Modelled mutations at the interface between an antibody Fv and a DUF5666 domain-containing protein

A phenylalanine in a loop is the most distinctive residue of the site studied here. It belongs to a DUF5666 domain-containing protein from Pseudomonadota, and it is the point on which both chains of the antibody Fv converge. All structures and all binding outcomes below are inferred by computation; nothing is measured, and whether any of these sequences really binds is unknown.

Target sequence: MSNRLTMGVALAMVVGLALHTSAGFGQNVIEGTVAGTKLTRCTFKPGGCEGTLILETQGEGKIARITINVPLGTPIKKGDEDVYLPTLNGKAVSIVHITERGEKIAKSIEVRTVKP
Starting Fv, heavy chain (HC) and light chain (LC): VH: EVQLQESGPSLVKPSQTLSLTCSVTGDSSESVFWSWIRKFPGNKLEYMGYITVNGITVYHPSLKSRISITRDTSKNQYYLQLNSVTTEDTATYYCASETLGVWGAGTTVTVSS VL: DIVLTQSPATLSVTPGDSVSLSCRASQSVEIFLHWYQQKSHESPRLLIKYASTLLSGIPSRFSGSGSGTDFTLSINSVETEDFGMYFCQQSNDDPITFGGGTKLEIK

Folding the sequences together gives this model.
Amino acid sequence: MSNRLTMGVALAMVVGLALHTSAGFGQNVIEGTVAGTKLTRCTFKPGGCEGTLILETQGEGKIARITINVPLGTPIKKGDEDVYLPTLNGKAVSIVHITERGEKIAKSIEVRTVKP
Amino acid sequence: EVQLQESGPSLVKPSQTLSLTCSVTGDSSESVFWSWIRKFPGNKLEYMGYITVNGITVYHPSLKSRISITRDTSKNQYYLQLNSVTTEDTATYYCASETLGVWGAGTTVTVSS
Amino acid sequence: DIVLTQSPATLSVTPGDSVSLSCRASQSVEIFLHWYQQKSHESPRLLIKYASTLLSGIPSRFSGSGSGTDFTLSINSVETEDFGMYFCQQSNDDPITFGGGTKLEIK
């Protein structure tokens, strides 16, 4: 019966948001595929490329595009490796973000490995 | 994996323009910074400048008036031009992908009359 | 420009010795200090990034330490293939700069 799976998924969605997304106060986790990036500055330091990214997400069977600001110094990881914002194009990612004045601001980005 | 190879003249006369090509093979999709570095006689290294995947260039201030780094993404090639060379520009020139930690084999350029 | 001063300029050792190479920055580069090896007739090879992170494929006898202005590359039990030039490089500030190098040679 799917009630336990639905309770587990709904409880894991709510409890999973509380348990799996309990990063910090005012922070949310969003996952999706990066549809594009725009750069304003690049340096060699970790998180040294700043700009914006467009995230494609699925929610309730809908695809949405969300612009997320990526400030200089935002940690971007692929496993244990620091990578730069423009390498994210086409990649599946998990983003910890906050919302300030209607703008989403990344606090960290993790590349998720997707095998074809 | 990525491989880089420099090409161009080995001898250039003073006051001429030094032009070098960096040819890239293999999967370079993770590369963000494409750099030119040179090694002078006496083992001194100078980071000349770089171009990003989006075309932003940054040059060493001492070279800013005479350096140009450009790219042709359709050929997967990166170019160095250094104008008005002198004998002090004699060096081994390398291209590199800093994000992949890969350097070309280098090409030695002598500036002599 | 941030000046990186490497010492000693030359280090003569016997295989099996353990050595430390110094890099001092004229101002803080935080952890944005990297180490390269260049053997005769080869291009530079990145060994360590961000002061202490060993790159994949680099032997574990290499290690790096330090932050701010003082950095050390250590080689435990030098092997014959380790002889060559070692350079530090900072990426904290533009322009990116290199140290003058340390030559590791056989005694």

Residues are numbered sequentially along each chain. The distinctive phenylalanine is target F44. In the starting model it is contacted by HC F33, Y47, Y50 and E98 and by LC S91 and I96. Around it lie a strand (target L39, T40, R41 and C42), a basic loop residue (K45) beside P46, and a second patch formed by Y84, P86 and K91. HC Y50 also hydrogen-bonds to the backbone of target C42, HC N54 rests on L39, HC V32 and V53 meet P86, and HC E30 forms a salt bridge with K91. On the light chain, N92 hydrogen-bonds to K45 while F32 covers K45 and P46. Each mutant below is compared with the parent sequence, meaning the best design so far.

The first mutant carries HC V58->L, at the edge of CDR-H2. It is superior by the score and becomes the parent sequence. Neither V58 nor L58 makes a steady contact with the target, so the contacts do not explain the gain. The mutation merely exchanges one nonpolar side chain for a slightly larger one.

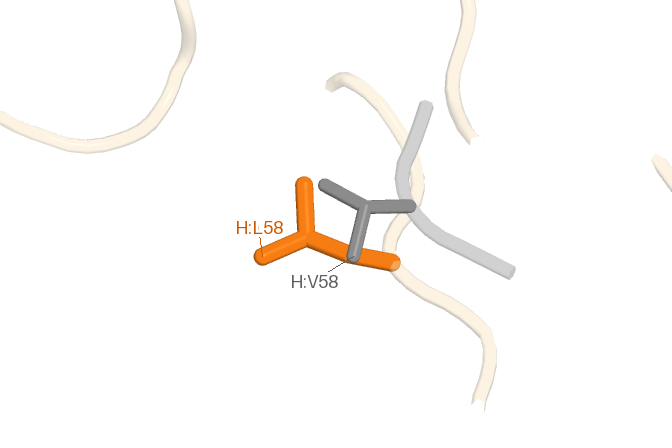
Close-up of HC V58->L, with the old side chain in gray and the new one in orange; no target residue, which would be blue, is close enough to be drawn. Here and below, any dashes link polar atoms that lie close in one sampled model; only those that persist from model to model count as bonds in the text.

In the next mutant, HC Y50->L alters the centre of CDR-H2. The predicted effect is strongly negative, and the parent sequence stands. Y50 hydrogen-bonds to the backbone of target C42 and lies against F44; with L50, the model no longer places the residue reliably on the target. A likely reason is that leucine has no polar group with which to replace the hydrogen bond.

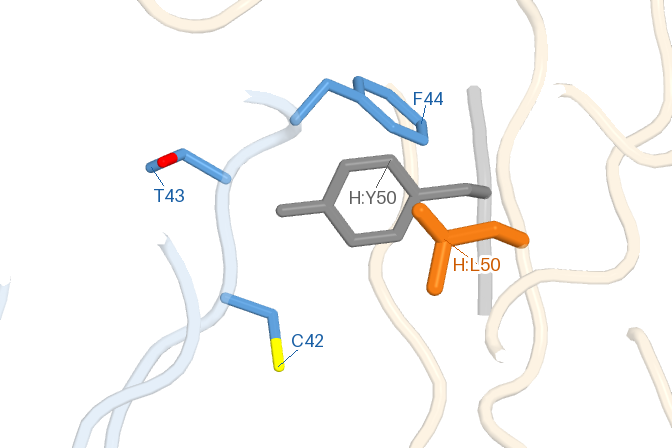
Close-up of HC Y50->L near target C42, T43 and F44.

HC N54->D, also in CDR-H2, gives a mutant that is predicted to be harmless but no improvement, so the parent sequence is kept. N54 packs against target L39. D54 keeps that contact and adds a hydrogen bond to the L39 backbone. The extra bond brings no visible benefit, perhaps because the added negative charge has little to gain beside a nonpolar leucine.

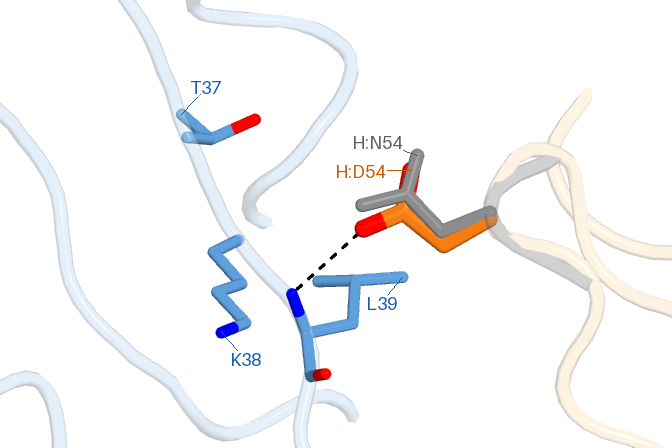
Close-up of HC N54->D near target T37, K38 and L39.

Two mutations come together in the following mutant: HC N54->L in CDR-H2 and LC D94->E in CDR-L3. The pair is strongly disfavored by the calculation and is not carried forward. L54 still packs on target L39, while LC residue 94 goes from a marginal touch on T43 to no steady contact. Elsewhere, HC F33 loses C49, HC T52 loses C42, and HC Y50 loses its hydrogen bond to the C42 backbone. These losses fit the poor result, but the mutant cannot say which mutation causes them.

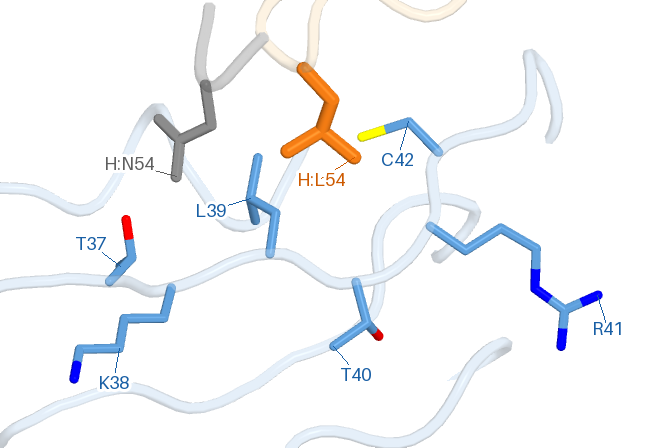
Close-up of HC N54->L near target T37, K38, L39, T40, R41 and C42.

HC E98->G shortens a side chain in CDR-H3. This mutant is favored by the calculation and becomes the parent sequence. In the parent it replaces, E98 has no steady contact with the target; G98 grazes F44, and HC F33 gives up its contact with C49. The contacts alone do not account for the gain, though a small, uncharged residue may simply suit this spot near an aromatic ring.

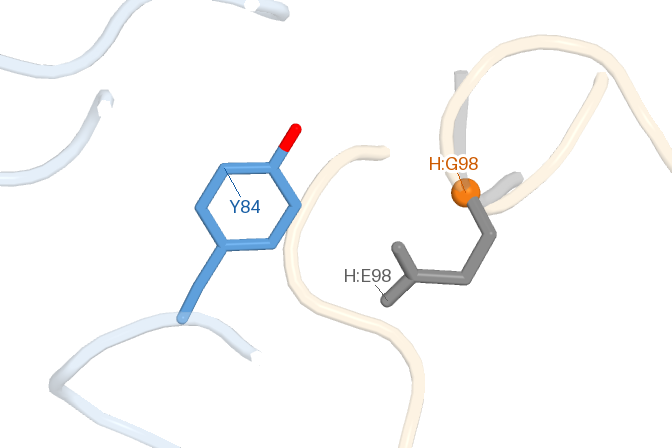
Close-up of HC E98->G near target Y84.

The mutant with HC V53->Y places a large aromatic residue in CDR-H2. It is inferior by the score, and the parent sequence remains. V53 packs on target P86. Y53 does so too, and adds hydrogen bonds to the P86 backbone and to N89. More contacts therefore do not mean a better prediction here; the bulk of tyrosine may cost more than its new bonds return.

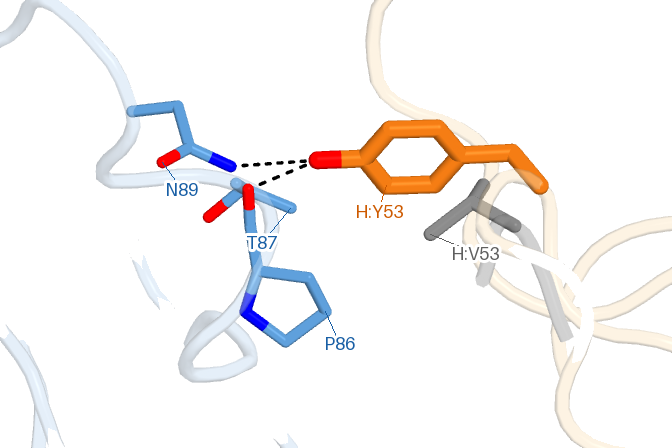
Close-up of HC V53->Y near target P86, T87 and N89.

HC G98->Y returns to CDR-H3, now with a bulky aromatic side chain. The mutation is expected to hurt badly and is dropped. Y98 packs on target F44, which G98 only grazes, yet the neighbouring HC T99 and L100 both lose their own contacts with F44. The likeliest reading is that the large side chain takes space those neighbours need.

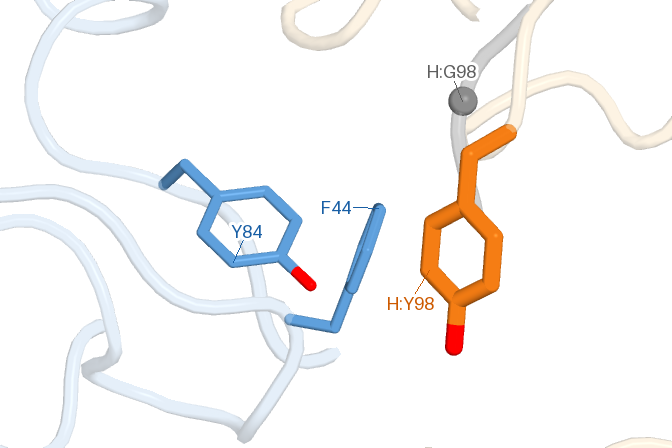
Close-up of HC G98->Y near target F44 and Y84.

The next mutant joins HC G98->Q in CDR-H3 to LC N92->S in CDR-L3. It is far inferior by the score, leaving the parent sequence unchanged. Q98 packs on target F44, but HC T99 loses F44 and Y84, and HC L100 loses F44. On the light chain, the hydrogen bond from N92 to K45 fades to a marginal touch from S92, plausibly because serine is shorter. Either change could contribute, and their shares cannot be separated.

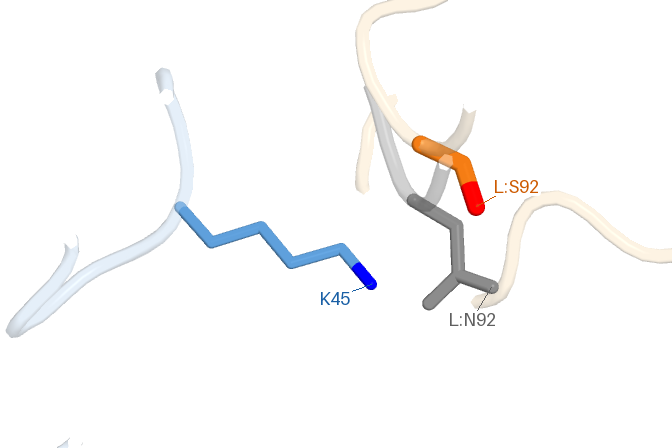
Close-up of LC N92->S near target K45.

HC Y50->L reappears, this time with LC F32->I in CDR-L1. The predicted effect is again strongly negative, and the parent sequence stays. L50 keeps target F44 but loses both its packing on C42 and the hydrogen bond to the C42 backbone. I32 only grazes K45 and P46, which F32 covers, and LC N92 loses its hydrogen bond to K45. HC F33 gains C49, evidently too little to compensate. The loss at HC position 50 agrees with the earlier single mutation; the part played by I32 is unresolved.

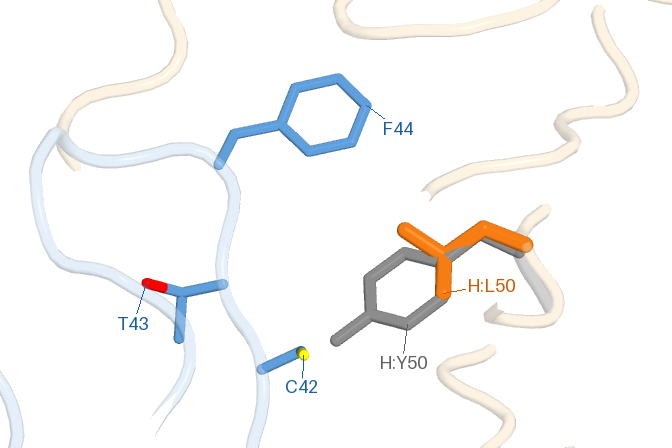
Close-up of HC Y50->L near target C42, T43 and F44.

LC N92->D changes a single residue in CDR-L3. The mutant is predicted to be harmless, with no real change in rank, and the parent sequence is retained. N92 hydrogen-bonds to target K45, whereas D92 forms a salt bridge with it. Both an amide and an acid can satisfy a positively charged lysine, which may be why the exchange is neutral.

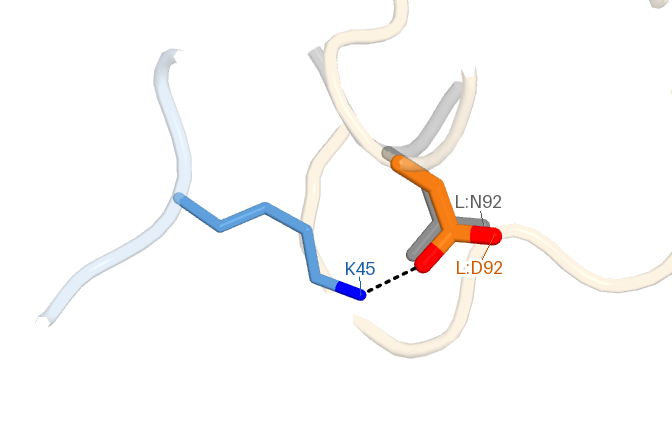
Close-up of LC N92->D near target K45.

Two light-chain mutations, F32->N in CDR-L1 and S91->P in CDR-L3, make up the next mutant. The calculation disfavors it strongly, and it is set aside. N32 barely reaches target K45 and P46, P91 still packs on F44, and LC N92 loses its hydrogen bond to K45. Replacing an aromatic ring with a small polar group probably weakens the cover over P46, but the effect of the proline is not isolated.

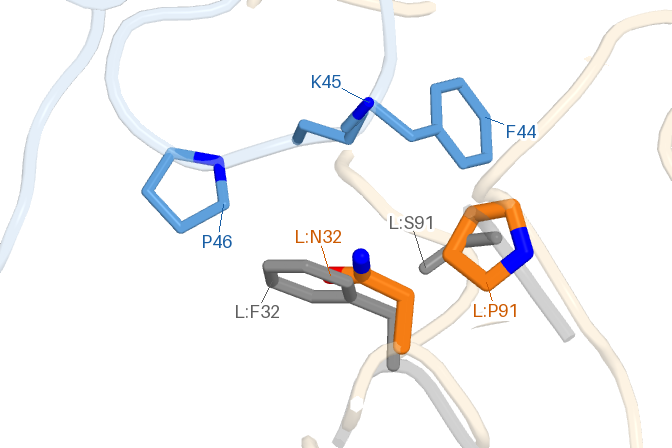
Close-up of LC F32->N and S91->P near target F44, K45 and P46.

HC S35->P in CDR-H1 is combined with HC Y50->L in CDR-H2. This mutant is predicted to be very harmful, so the parent sequence holds. P35 loses the slight touch S35 has on target F44, and L50 keeps F44 but loses C42 and its backbone hydrogen bond. HC F33 drops T43, HC Y47 drops F44 and HC T52 drops C42, while F33 gains C49 and L58 gains R41 and C42. Loss of the tyrosine is a consistent partial explanation; what the proline adds is unknown.

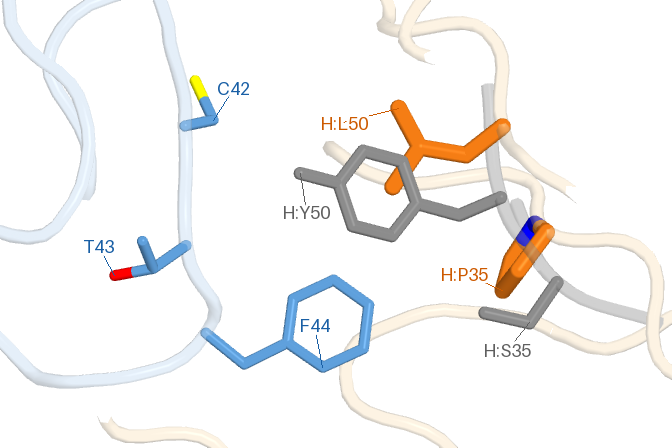
Close-up of HC S35->P and Y50->L near target C42, T43 and F44.

The next mutant has HC E30->D in CDR-H1 and HC I56->F in CDR-H2. It is inferior by the score and is not adopted. Residue 30 grazes target T87 and K91 both before and after. I56 packs on L39 and T40, whereas F56 packs on T40 and R41. Losing the nonpolar contact with L39 may matter, but with two mutations present this remains a guess.

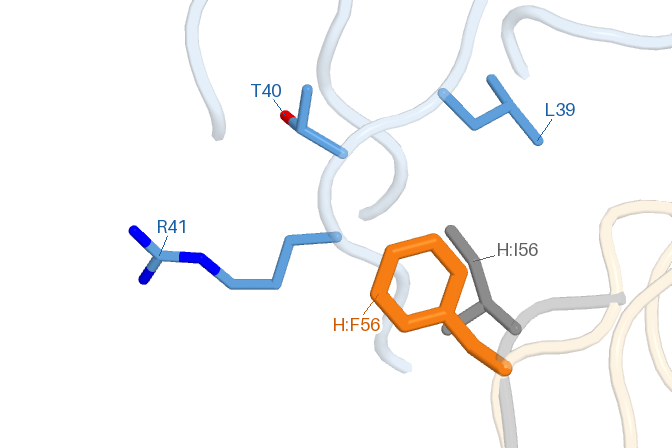
Close-up of HC I56->F near target L39, T40 and R41.

HC F33->D puts a charged residue into CDR-H1. The mutation is expected to hurt severely, and the parent sequence is kept. F33 packs on target C42, T43, F44 and Y84; with D33, the model finds no dependable placement against the target. A small negative charge is a poor substitute for an aromatic ring among largely nonpolar neighbours, which is the probable cause.

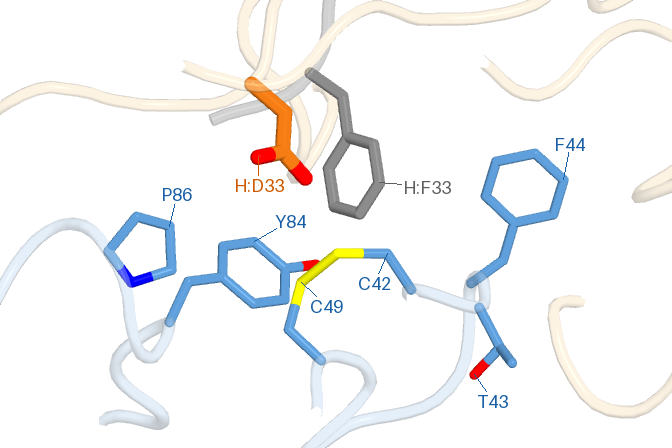
Close-up of HC F33->D near target C42, T43, F44, C49, Y84 and P86.

HC T52->M lengthens a side chain in CDR-H2. The predicted effect is negative, and the mutant is discarded. Both T52 and M52 pack on target C42, but HC I56 loses its contacts with L39 and T40. The longer methionine may crowd its surroundings and disturb this neighbour.

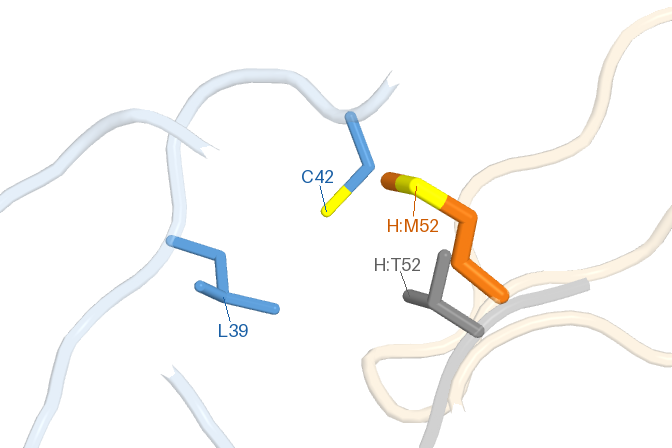
Close-up of HC T52->M near target L39 and C42.

HC N54->L and HC I56->L change two CDR-H2 residues together. The mutant is superior by the score and becomes the parent sequence. L54 packs on target L39 and P86, where N54 reaches only L39. L56 moves from L39 and T40 to R41 and C42, HC T52 gains L39, and HC F33 loses T43. Nonpolar packing on L39 and P86 plausibly helps, but N54->L fares badly alongside LC D94->E in the earlier mutant, so the benefit may depend on the partner mutation or on the parent sequence.

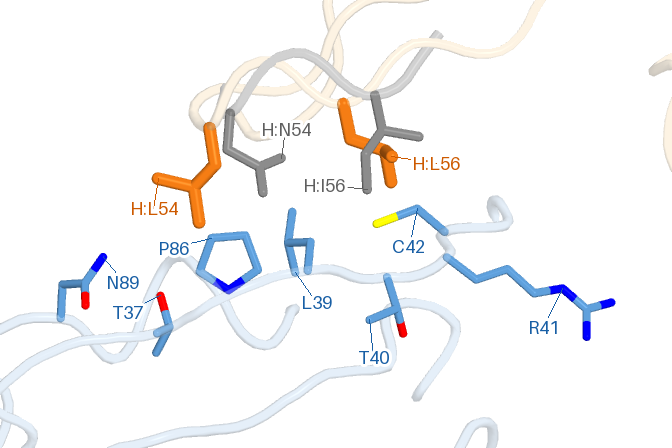
Close-up of HC N54->L and I56->L near target T37, L39, T40, R41, C42, P86 and N89.

LC D94->E is then tested alone in CDR-L3. It is predicted to be neutral, and the parent sequence is unchanged. D94 grazes target C42 and T43, and E94 grazes only T43. The two side chains share the same charge and touch the target only lightly, which fits the lack of effect.

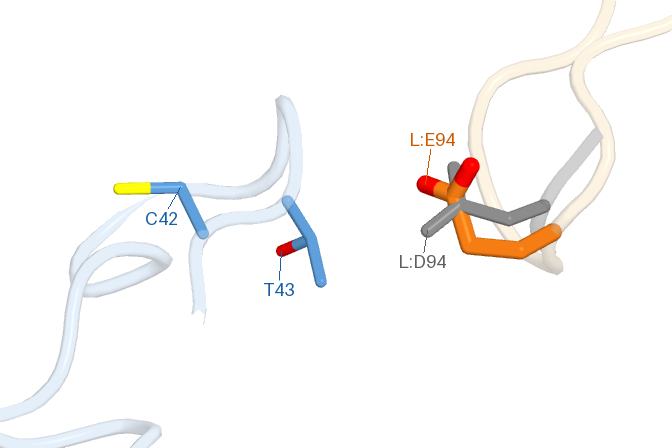
Close-up of LC D94->E near target C42 and T43.

The overall best design therefore carries four mutations, all in the heavy chain: V58->L, E98->G, N54->L and I56->L. It is predicted to be far superior to the starting Fv, with a confidently modelled interface.

Final Fv: VH: EVQLQESGPSLVKPSQTLSLTCSVTGDSSESVFWSWIRKFPGNKLEYMGYITVLGLTLYHPSLKSRISITRDTSKNQYYLQLNSVTTEDTATYYCASGTLGVWGAGTTVTVSS VL: DIVLTQSPATLSVTPGDSVSLSCRASQSVEIFLHWYQQKSHESPRLLIKYASTLLSGIPSRFSGSGSGTDFTLSINSVETEDFGMYFCQQSNDDPITFGGGTKLEIK

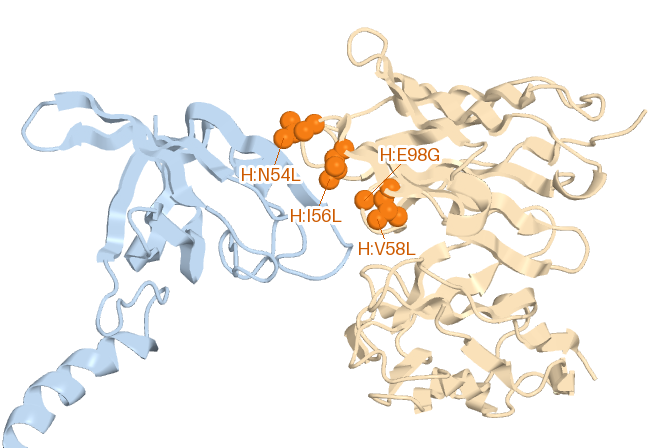
The whole final complex, with the target in pale blue, the binder in pale orange and the side chains that differ from the start as orange spheres.

Taken together, the predictions favor a binder that surrounds target F44 with aromatic and nonpolar side chains and anchors itself to the neighbouring strand. HC Y50 is the clearest requirement: it needs an aromatic ring with a polar group, to lie against F44 and hydrogen-bond to the C42 backbone, and leucine is disfavored every time it appears there. HC F33 should stay aromatic, and a negative charge there is to be avoided. At HC position 98 the calculation favors glycine over glutamate; tyrosine, and glutamine in a double mutant, coincide with lost contacts from T99 and L100. In CDR-H2, leucines at 54 and 56 are favored as a pair, though neither is tested alone, while V53 and T52 are better left small. Leucine at HC 58 is favored for reasons the contacts do not show. On the light chain, position 92 wants a side chain that can engage the positive charge of K45, and asparagine and aspartate serve equally well. Position 94 tolerates either acid. Keeping F32 over K45 and P46 looks prudent, but its replacements, like LC S91->P and HC S35->P, are seen only in combination, so their separate effects remain open. Finally, added contacts are no guarantee: HC V53->Y gains hydrogen bonds and is still predicted to be worse.